# Reshaping a helical minibinder against the UPF0122 protein DCR73_05530

The surface this binder covered was mostly helical, with a patch of leucine, phenylalanine and alanine side chains bordered by acidic and basic residues. It belongs to DCR73_05530, a UPF0122 protein from Bacillota. The structures and binding effects described here were all computed, and only experiments could confirm them.

Target sequence: MDELEKKDRYNKLLFIYGNLLTENRLEKIESYFALDLSLSEIAEEDGVSRNAVHLSIKEAIKELEYYESKLHLLERRERIEKLLEDDKSIDEIKETLKKEIEYGI

Starting binder: SAEANRNNLYTAEVLLRFLIRTAEKAGVREGQRTPEGEAYTEARRFIERLLAAGRASAEDIETIQRQRKRFLRELRIARAQ

The predicted pose of the binder on its target:
């Protein structure tokens, strides 16, 4: 996954799961992926080493991916968004949504 | 698109939280009549207007990023004094 795809994915995961992260981890990963700050800029601002910032971001990514691996909320959102984007009849939309409910959300 | 607008509004909210947090750490208040205070106030008010309107373009995000960089530059100058 290239860097642009990572930014897109993790910003989407942050929108869904960001409140489950510690404030410290949330602030660093948001600064990196949403604000495009460098590791050095984040480290300078927070008064910590560049390596500490990098580690915090890696741990935040692991947490976000863990939640998505269990809950699949991004995957389901994207399926629903694709359904609404496609030119489908109301009955087709209803059937797809019924299936999404049966799978636990 | 609606997805692009939602993503831009999220980014704007993150930028606002960053500005507020950074200003608080530096003792900079909204309305403060210093270069760093004016940069902070301008950026904060612009973002708040976008969030209130519920619309933010990619160009708006670029503007906020320039304002953030200016604010950080002015803070660095102020700290060096």

The 81-residue binder initially relied on its first helix. Tyr10, Val14, Leu15 and Phe18 covered the target's nonpolar patch, while Glu3, Arg6, Arg17 and Arg21 formed salt bridges around it. From helix 3, Gln65 hydrogen-bonded to the target's backbone. A script chose the substitutions, and each design was built on the current lead, initially this starting binder.

## Design 1: Glu3Tyr and Lys25His

Introduced into the current lead, Glu3Tyr and Lys25His produced a predicted loss in binding. In helix 1, Glu3 had formed a salt bridge with target Lys12 while sitting near the like-charged Glu81, and Lys25 had grazed target Glu45 and Asp46. Both substitutions removed a charge, but the variant could not be placed reliably, leaving the cause uncertain.

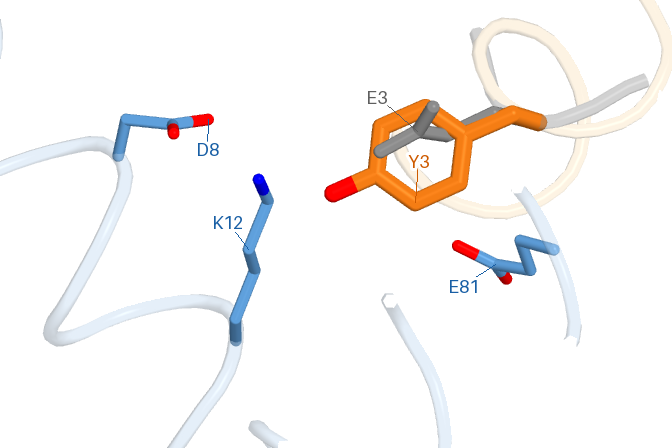
Glu3Tyr overlaid on the earlier pose near target Asp8, Lys12 and Glu81, with the old side chain gray, the new one orange and target residues blue. The close-ups each come from a single predicted structure, whose polar contacts are dashed; only those that persist from model to model count as bonds in the text.

## Design 2: Phe18Ile and Arg76Asn

Computationally, the binder carrying Phe18Ile and Arg76Asn bound unfavorably compared with the current lead. Phe18 had rested against target Leu35 and Leu37, whereas Arg76, in helix 3, had no lasting contact. No dependable pose emerged. Isoleucine is hydrophobic too, but shorter and branched near the backbone, so it may have lacked the reach.

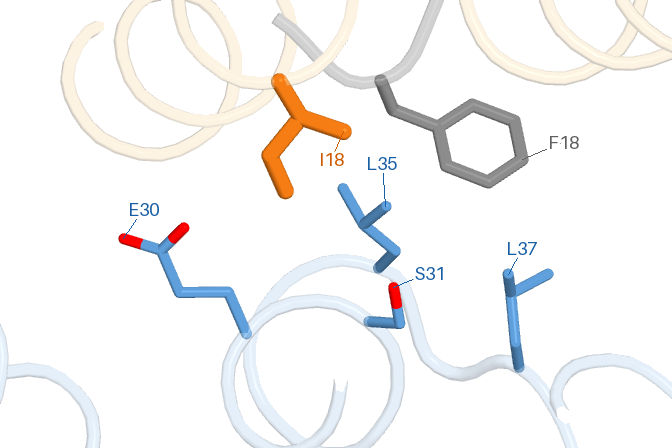
Phe18Ile beside target Glu30, Ser31, Leu35 and Leu37.

## Design 3: Arg6Met and Arg21Gln

Our model estimated that Arg6Met and Arg21Gln diminished binding. Arg6 had lain against target Phe15 and paired with Glu81, despite the nearby positive Arg77. Farther along helix 1, Arg21 had paired with target Glu27. Neutral replacements cannot form those salt bridges, which may have mattered, although the new binding arrangement was unresolved.

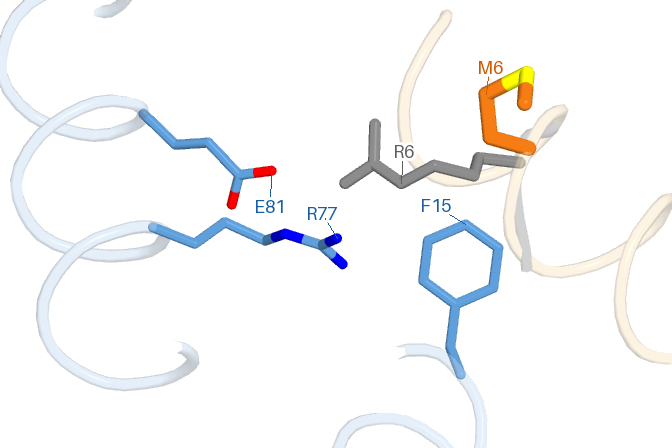
Arg6Met overlaid on the earlier pose near target Phe15, Arg77 and Glu81.

## Design 4: Arg6Leu and Arg17Thr

Introduced into the current lead, Arg6Leu and Arg17Thr produced a computed loss in binding. Leucine could offer target Phe15 a nonpolar surface but had no charge for Glu81, and short, neutral threonine could not reproduce Arg17's salt bridge with target Glu30. Without a trustworthy pose, the two effects could not be separated.

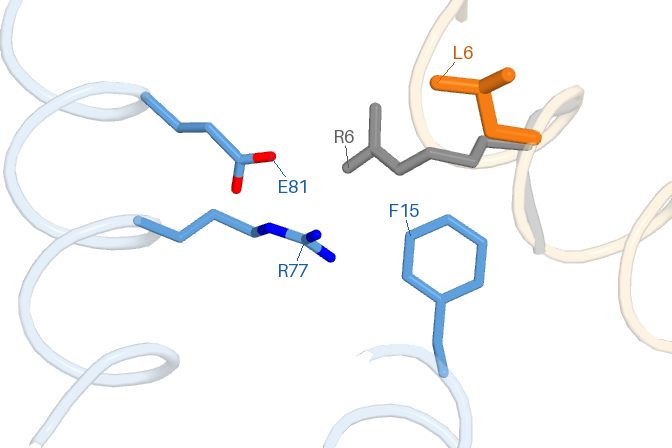
Arg6Leu overlaid on the earlier pose beside target Phe15, Arg77 and Glu81.

## Design 5: Arg17Val and Phe18Gln

Computationally, the binder carrying Arg17Val and Phe18Gln bound less favorably than the current lead. These neighbors had done different jobs, with Arg17 pairing with target Glu30 and Phe18 covering Leu35 and Leu37. The variant's placement was uncertain, but plausibly it gave up both interactions without supplying an alternative.

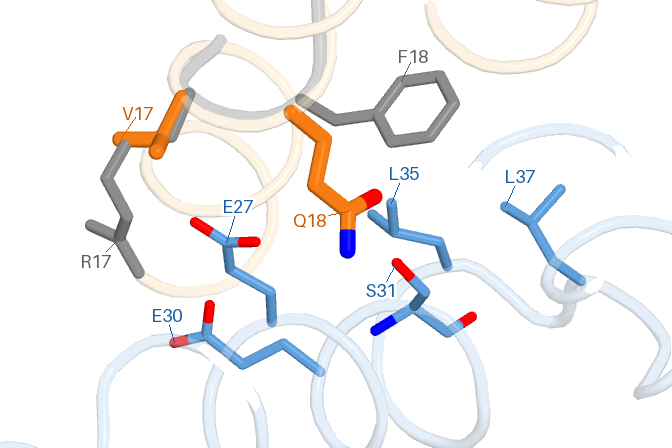
Arg17Val and Phe18Gln overlaid on the earlier pose near target Glu27, Glu30, Leu35 and Leu37.

## Design 6: Tyr10Leu and Arg76Gly

Our model estimated that Tyr10Leu and Arg76Gly weakened binding. Tyr10 had combined packing against target Leu14 and Phe15 with a hydrogen bond to Glu30, and leucine has neither its ring nor its hydroxyl. Arg76 lay outside the interface, but glycine could have loosened helix 3. No reliable complex was available to distinguish these possibilities.

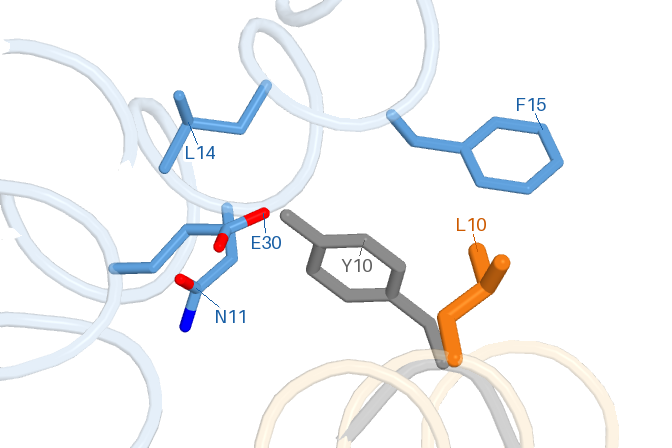
Tyr10Leu overlaid on the earlier pose near target Leu14, Phe15 and Glu30.

## Design 7: Leu15Tyr and Arg68His

Introduced into the current lead, Leu15Tyr and Arg68His produced a predicted drop in binding. Binder Leu15 had nestled against target Leu35, while Arg68, in helix 3, had only brushed Leu35 and Leu37. The new pose was doubtful, though a bulky tyrosine may have fitted poorly where two leucines had met.

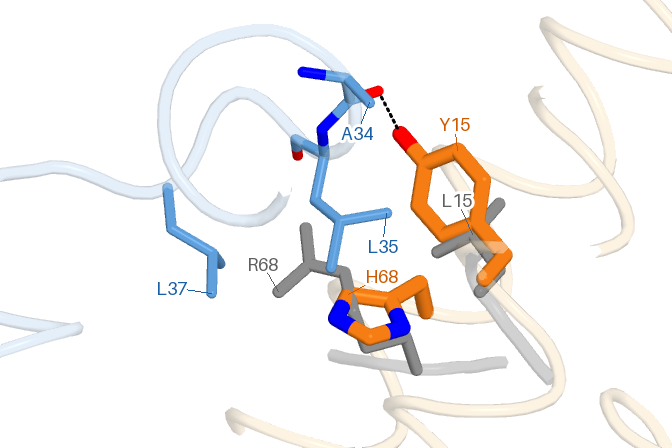
Leu15Tyr and Arg68His near target Ala34, Leu35 and Leu37.

## Design 8: Arg6Leu and Leu72Asn

Computationally, the binder carrying Arg6Leu and Leu72Asn bound unfavorably relative to the current lead, with no convincing pose. Leu72, in helix 3, had made only glancing contact with target Glu45. The recurrence of Arg6Leu cast suspicion on leucine as a replacement beside target Phe15 and Glu81, but it was never tested alone.

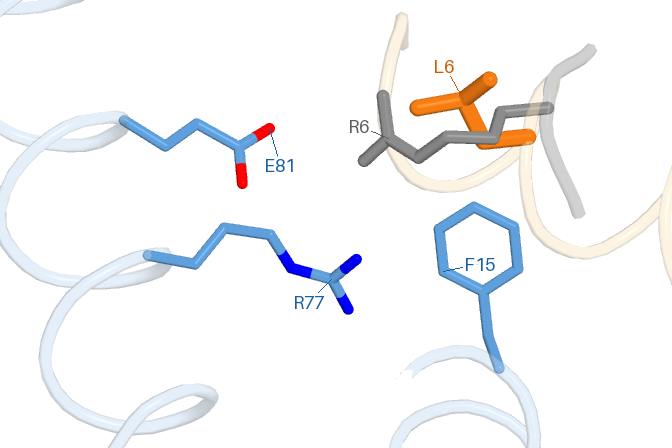
Arg6Leu near target Phe15, Arg77 and Glu81.

## Design 9: Tyr10His and Val14Ser

Our model estimated that Tyr10His and Val14Ser diminished binding. Tyr10 had covered target Leu14 and Phe15, and Val14, one helical turn away, had sat against Glu30, Ala34 and Leu35. Smaller, more polar side chains probably covered this nonpolar patch less well, although the variant's position remained uncertain.

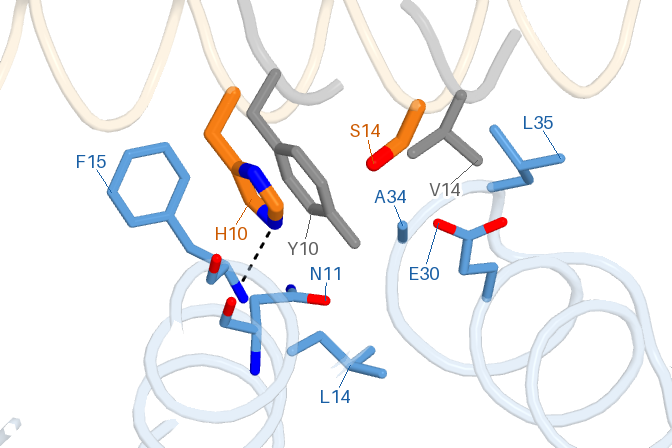
Tyr10His and Val14Ser near target Leu14, Phe15, Glu30, Ala34 and Leu35.

## Design 10: Phe18Tyr and Leu72Ala

Introduced into the current lead, Phe18Tyr and Leu72Ala produced essentially no net change in predicted binding. Tyr18 preserved the packing on target Leu35 and Leu37 and also reached Glu45, forming a hydrogen bond. Ala72 lost leucine's faint contact with that glutamate. A hydroxyl thus appeared tolerable at position 18, but the pair was not carried forward.

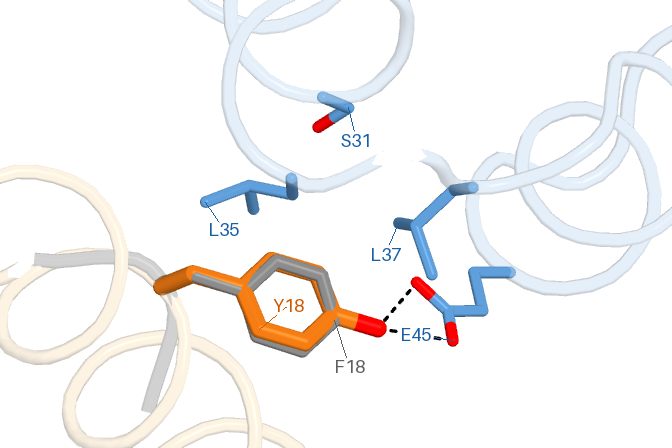
Phe18Tyr beside target Leu35, Leu37 and Glu45.

## Design 11: Glu3Phe and Arg6Tyr

Computationally, the binder carrying Glu3Phe and Arg6Tyr bound comparably to the current lead. Phe3 lay against target Lys12, Arg77 and Glu81, and Tyr6 maintained contact with Phe15. The original salt bridges disappeared, but so did the like-charge encounters, and aromatic packing may have made up the balance. Neither charge was therefore indispensable in this pose. The lead stayed unchanged.

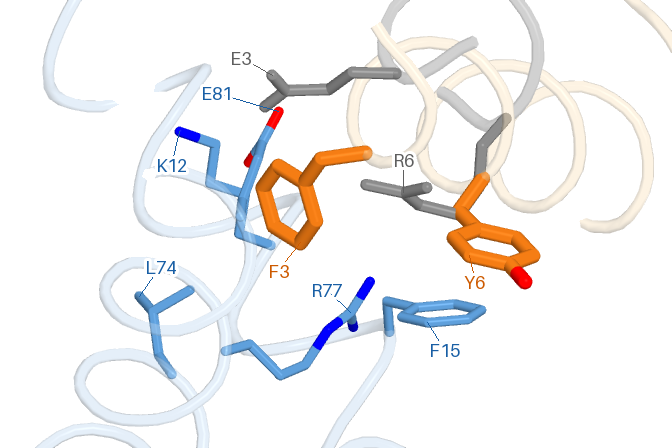
Glu3Phe and Arg6Tyr near target Lys12, Phe15, Arg77 and Glu81.

## Design 12: Glu3Lys and Val14Phe

Our model estimated that Glu3Lys and Val14Phe reduced binding. The charge reversal put a lysine where Glu3 had paired with target Lys12, while phenylalanine added bulk where Val14 had fitted against Glu30, Ala34 and Leu35. Repulsion and crowding were both plausible, but there was no firm pose in which to check either.

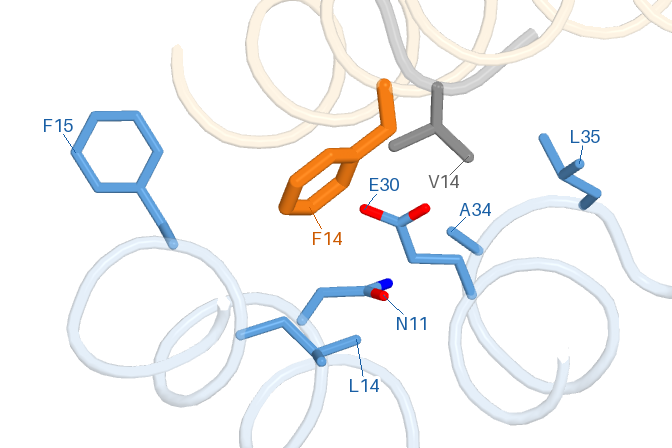
Val14Phe near target Leu14, Phe15, Glu30, Ala34 and Leu35.

## Design 13: Leu15Val and Arg76Thr

Introduced into the current lead, Leu15Val and Arg76Thr produced a computed loss in binding and left the pose unsettled. Valine may have fallen short of target Leu35, which binder Leu15 had touched. Arg76 had no stable contact to lose, but both replacements are beta-branched and generally less suited to helices.

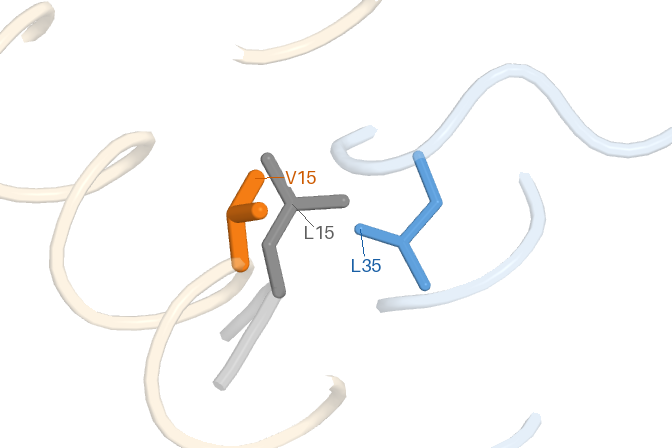
Leu15Val beside target Leu35.

## Design 14: Phe18Lys and Ala56Val

Computationally, the binder carrying Phe18Lys and Ala56Val bound far more favorably than the current lead. Where Phe18 had packed on target Leu35 and Leu37, Lys18 hydrogen-bonded to Ser31 and formed salt bridges with Glu45 and Asp46. Position 56, in a loop, stayed off the interface.

The binder also shifted. Arg21 gained a salt bridge with target Glu23, and Arg68 one with Glu45, which Leu72 now packed against. Glu3 moved away from target Lys12 and Glu81, and Arg6 left Phe15. A long, positive side chain reaching acidic partners was the likeliest explanation, though an indirect contribution from Val56 could not be excluded. This design became the current lead.

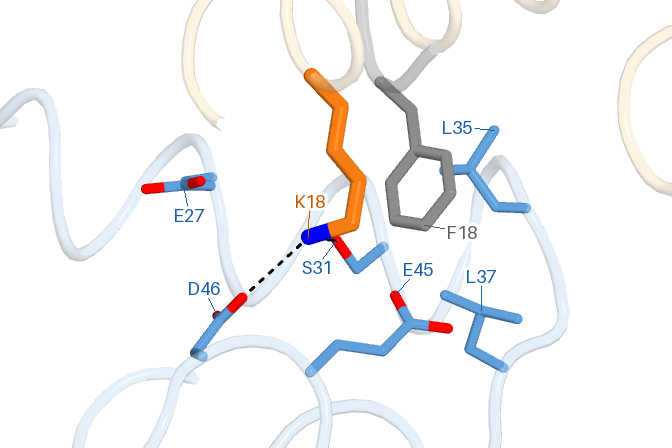
Phe18Lys among target Ser31, Leu35, Leu37, Glu45 and Asp46.

## Design 15: Thr11His and Pro35Asp

Our model estimated that Thr11His and Pro35Asp sharply diminished binding. His11, like the threonine before it in helix 1, only skimmed target Ala34 and Leu35. Binder position 35, in helix 2, made no sustained contact as either residue. The contacts did not explain this result, and the lead was retained.

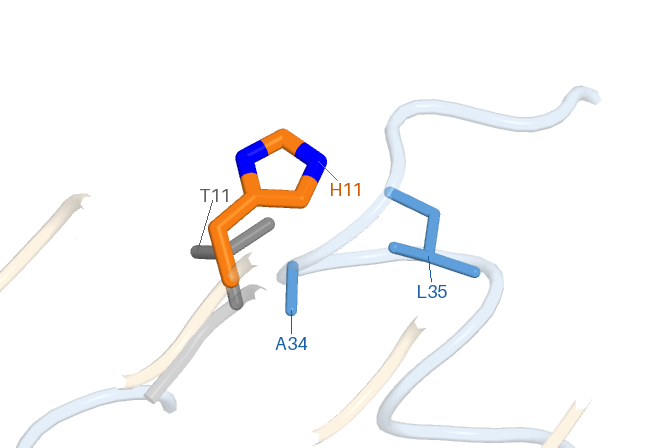
Thr11His near target Ala34 and Leu35.

## Design 16: Gln65Asn and Arg68Asn

Introduced into the current lead, Gln65Asn and Arg68Asn produced a large predicted gain in binding. Gln65 had hydrogen-bonded to the backbone of target Leu35. The shorter Asn65 instead bonded to the Ala34 backbone and to Asp36, while packing against Leu35. Asn68 exchanged arginine's salt bridge with target Glu45 for contact with Leu35. Compact amides may have let helix 3 settle against this helix end and its adjoining loop.

The pose moved again, and Arg6 formed salt bridges with target Glu81 and Glu85. Meanwhile, Tyr10 and Arg17 lost their bonds to target Glu30, and Val14 left Leu35. Neither substitution could be credited alone, and both were carried into the new lead.

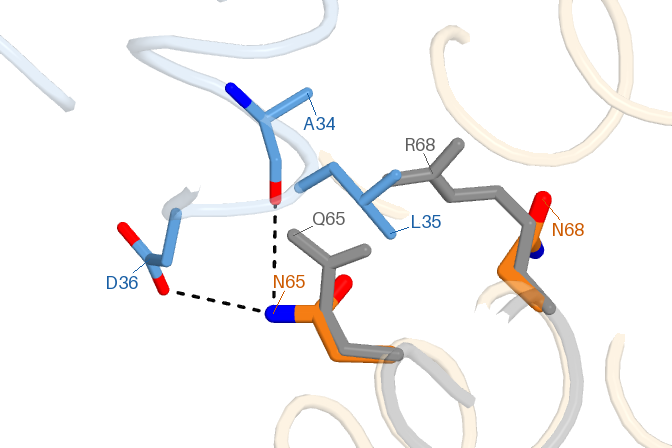
Gln65Asn and Arg68Asn near target Ala34, Leu35 and Asp36, with the old binder overlaid on the new pose.

## Design 17: Arg17Leu and Arg21Gln

Computationally, the binder carrying Arg17Leu and Arg21Gln bound much less favorably than the current lead. In that lead, Arg17 lay against target Phe15 and hydrogen-bonded to its backbone, while Arg21 touched Leu26 and paired with Glu27 and Glu30. Leucine's side chain cannot donate a hydrogen bond and glutamine lacks the charge, which may explain why no credible pose was found.

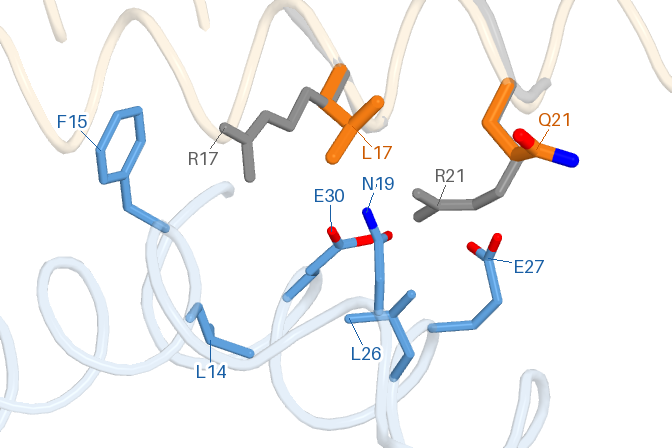
Arg17Leu and Arg21Gln overlaid on the earlier pose near target Phe15, Leu26, Glu27 and Glu30.

## Design 18: Arg6Gln and Tyr10Phe

Our model estimated that Arg6Gln and Tyr10Phe greatly diminished binding. Arg6 had paired with target Glu81 and Glu85. Tyr10 had packed against target Lys12, Phe15 and Arg77, hydrogen-bonding to Arg77 and Glu81. The variant's pose was unreliable, but removing the charge and the hydroxyl together probably undid this polar network, even with the ring preserved.

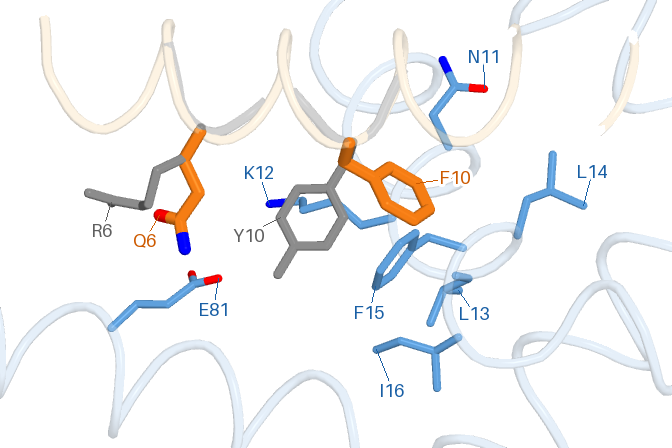
Arg6Gln and Tyr10Phe overlaid on the earlier pose near target Lys12, Phe15 and Glu81.

## Design 19: Lys18Asn and Lys69Leu

Introduced into the current lead, Lys18Asn and Lys69Leu produced a large predicted loss in binding. Lys18 had by then paired with target Glu27 and rested against Glu30, while Lys69, in helix 3, lay along Leu35 and Leu37. The variant could not be positioned with confidence. Asparagine lacks lysine's reach and charge, and leucine may not have reproduced the fit of its flexible chain.

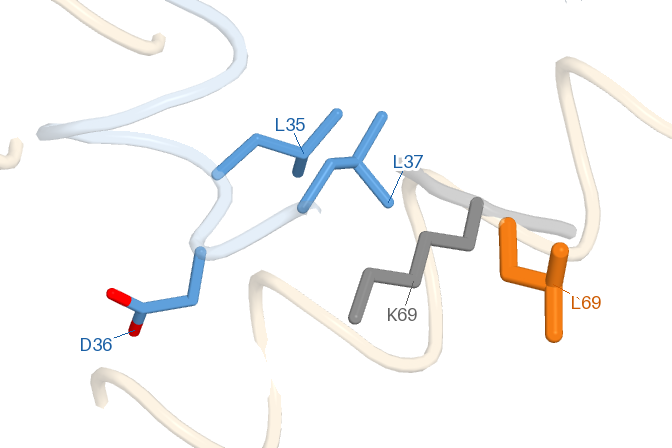
Lys69Leu overlaid on the earlier pose near target Leu35, Asp36 and Leu37.

## What this target wants from a binder

The best binder overall was design 16, carrying Phe18Lys, Ala56Val, Gln65Asn and Arg68Asn. It had a confidently modelled interface and was predicted to bind far better than the start.

Final sequence: SAEANRNNLYTAEVLLRKLIRTAEKAGVREGQRTPEGEAYTEARRFIERLLAAGRVSAEDIETINRQNKRFLRELRIARAQ

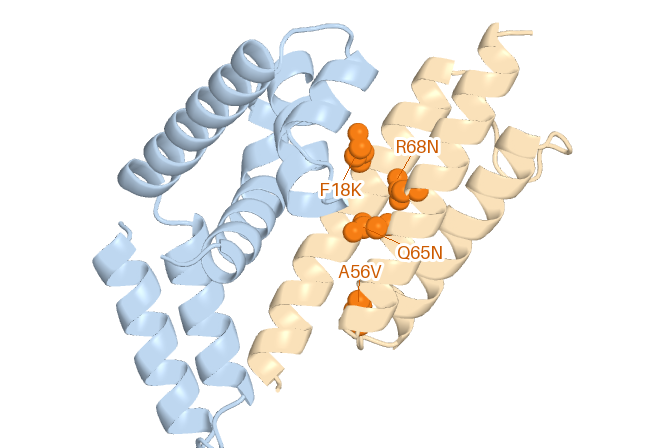
The final complex, with the target pale blue, the binder pale orange and side chains differing from the start as orange spheres.

The predictions favored long, positive side chains along helix 1: Lys18, Arg21 and Lys25 facing target Glu23, Glu27 and Glu30, and Arg6 facing Glu81 and Glu85. Between these ends, Tyr10 supplied a ring and a hydroxyl, and Arg17 bonded to the target's Phe15 backbone. Modest hydrophobic residues suited the center, with Val14 against target Leu14 and Phe15, and Leu15 against Ala34 and Leu35. Binder Asn7 and Thr11 added hydrogen bonds to target Asp8 and Asn11. On helix 3, the predictions favored short amides at 65 and 68, with Lys69 alongside, around target Ala34 to Leu37.

Because substitutions always came in pairs, individual preferences remained inferences. With that caveat, the predictions argued against neutralizing the basic residues in the final pose, replacing Tyr10, resizing positions 14 and 15, or putting a short, uncharged side chain at 18.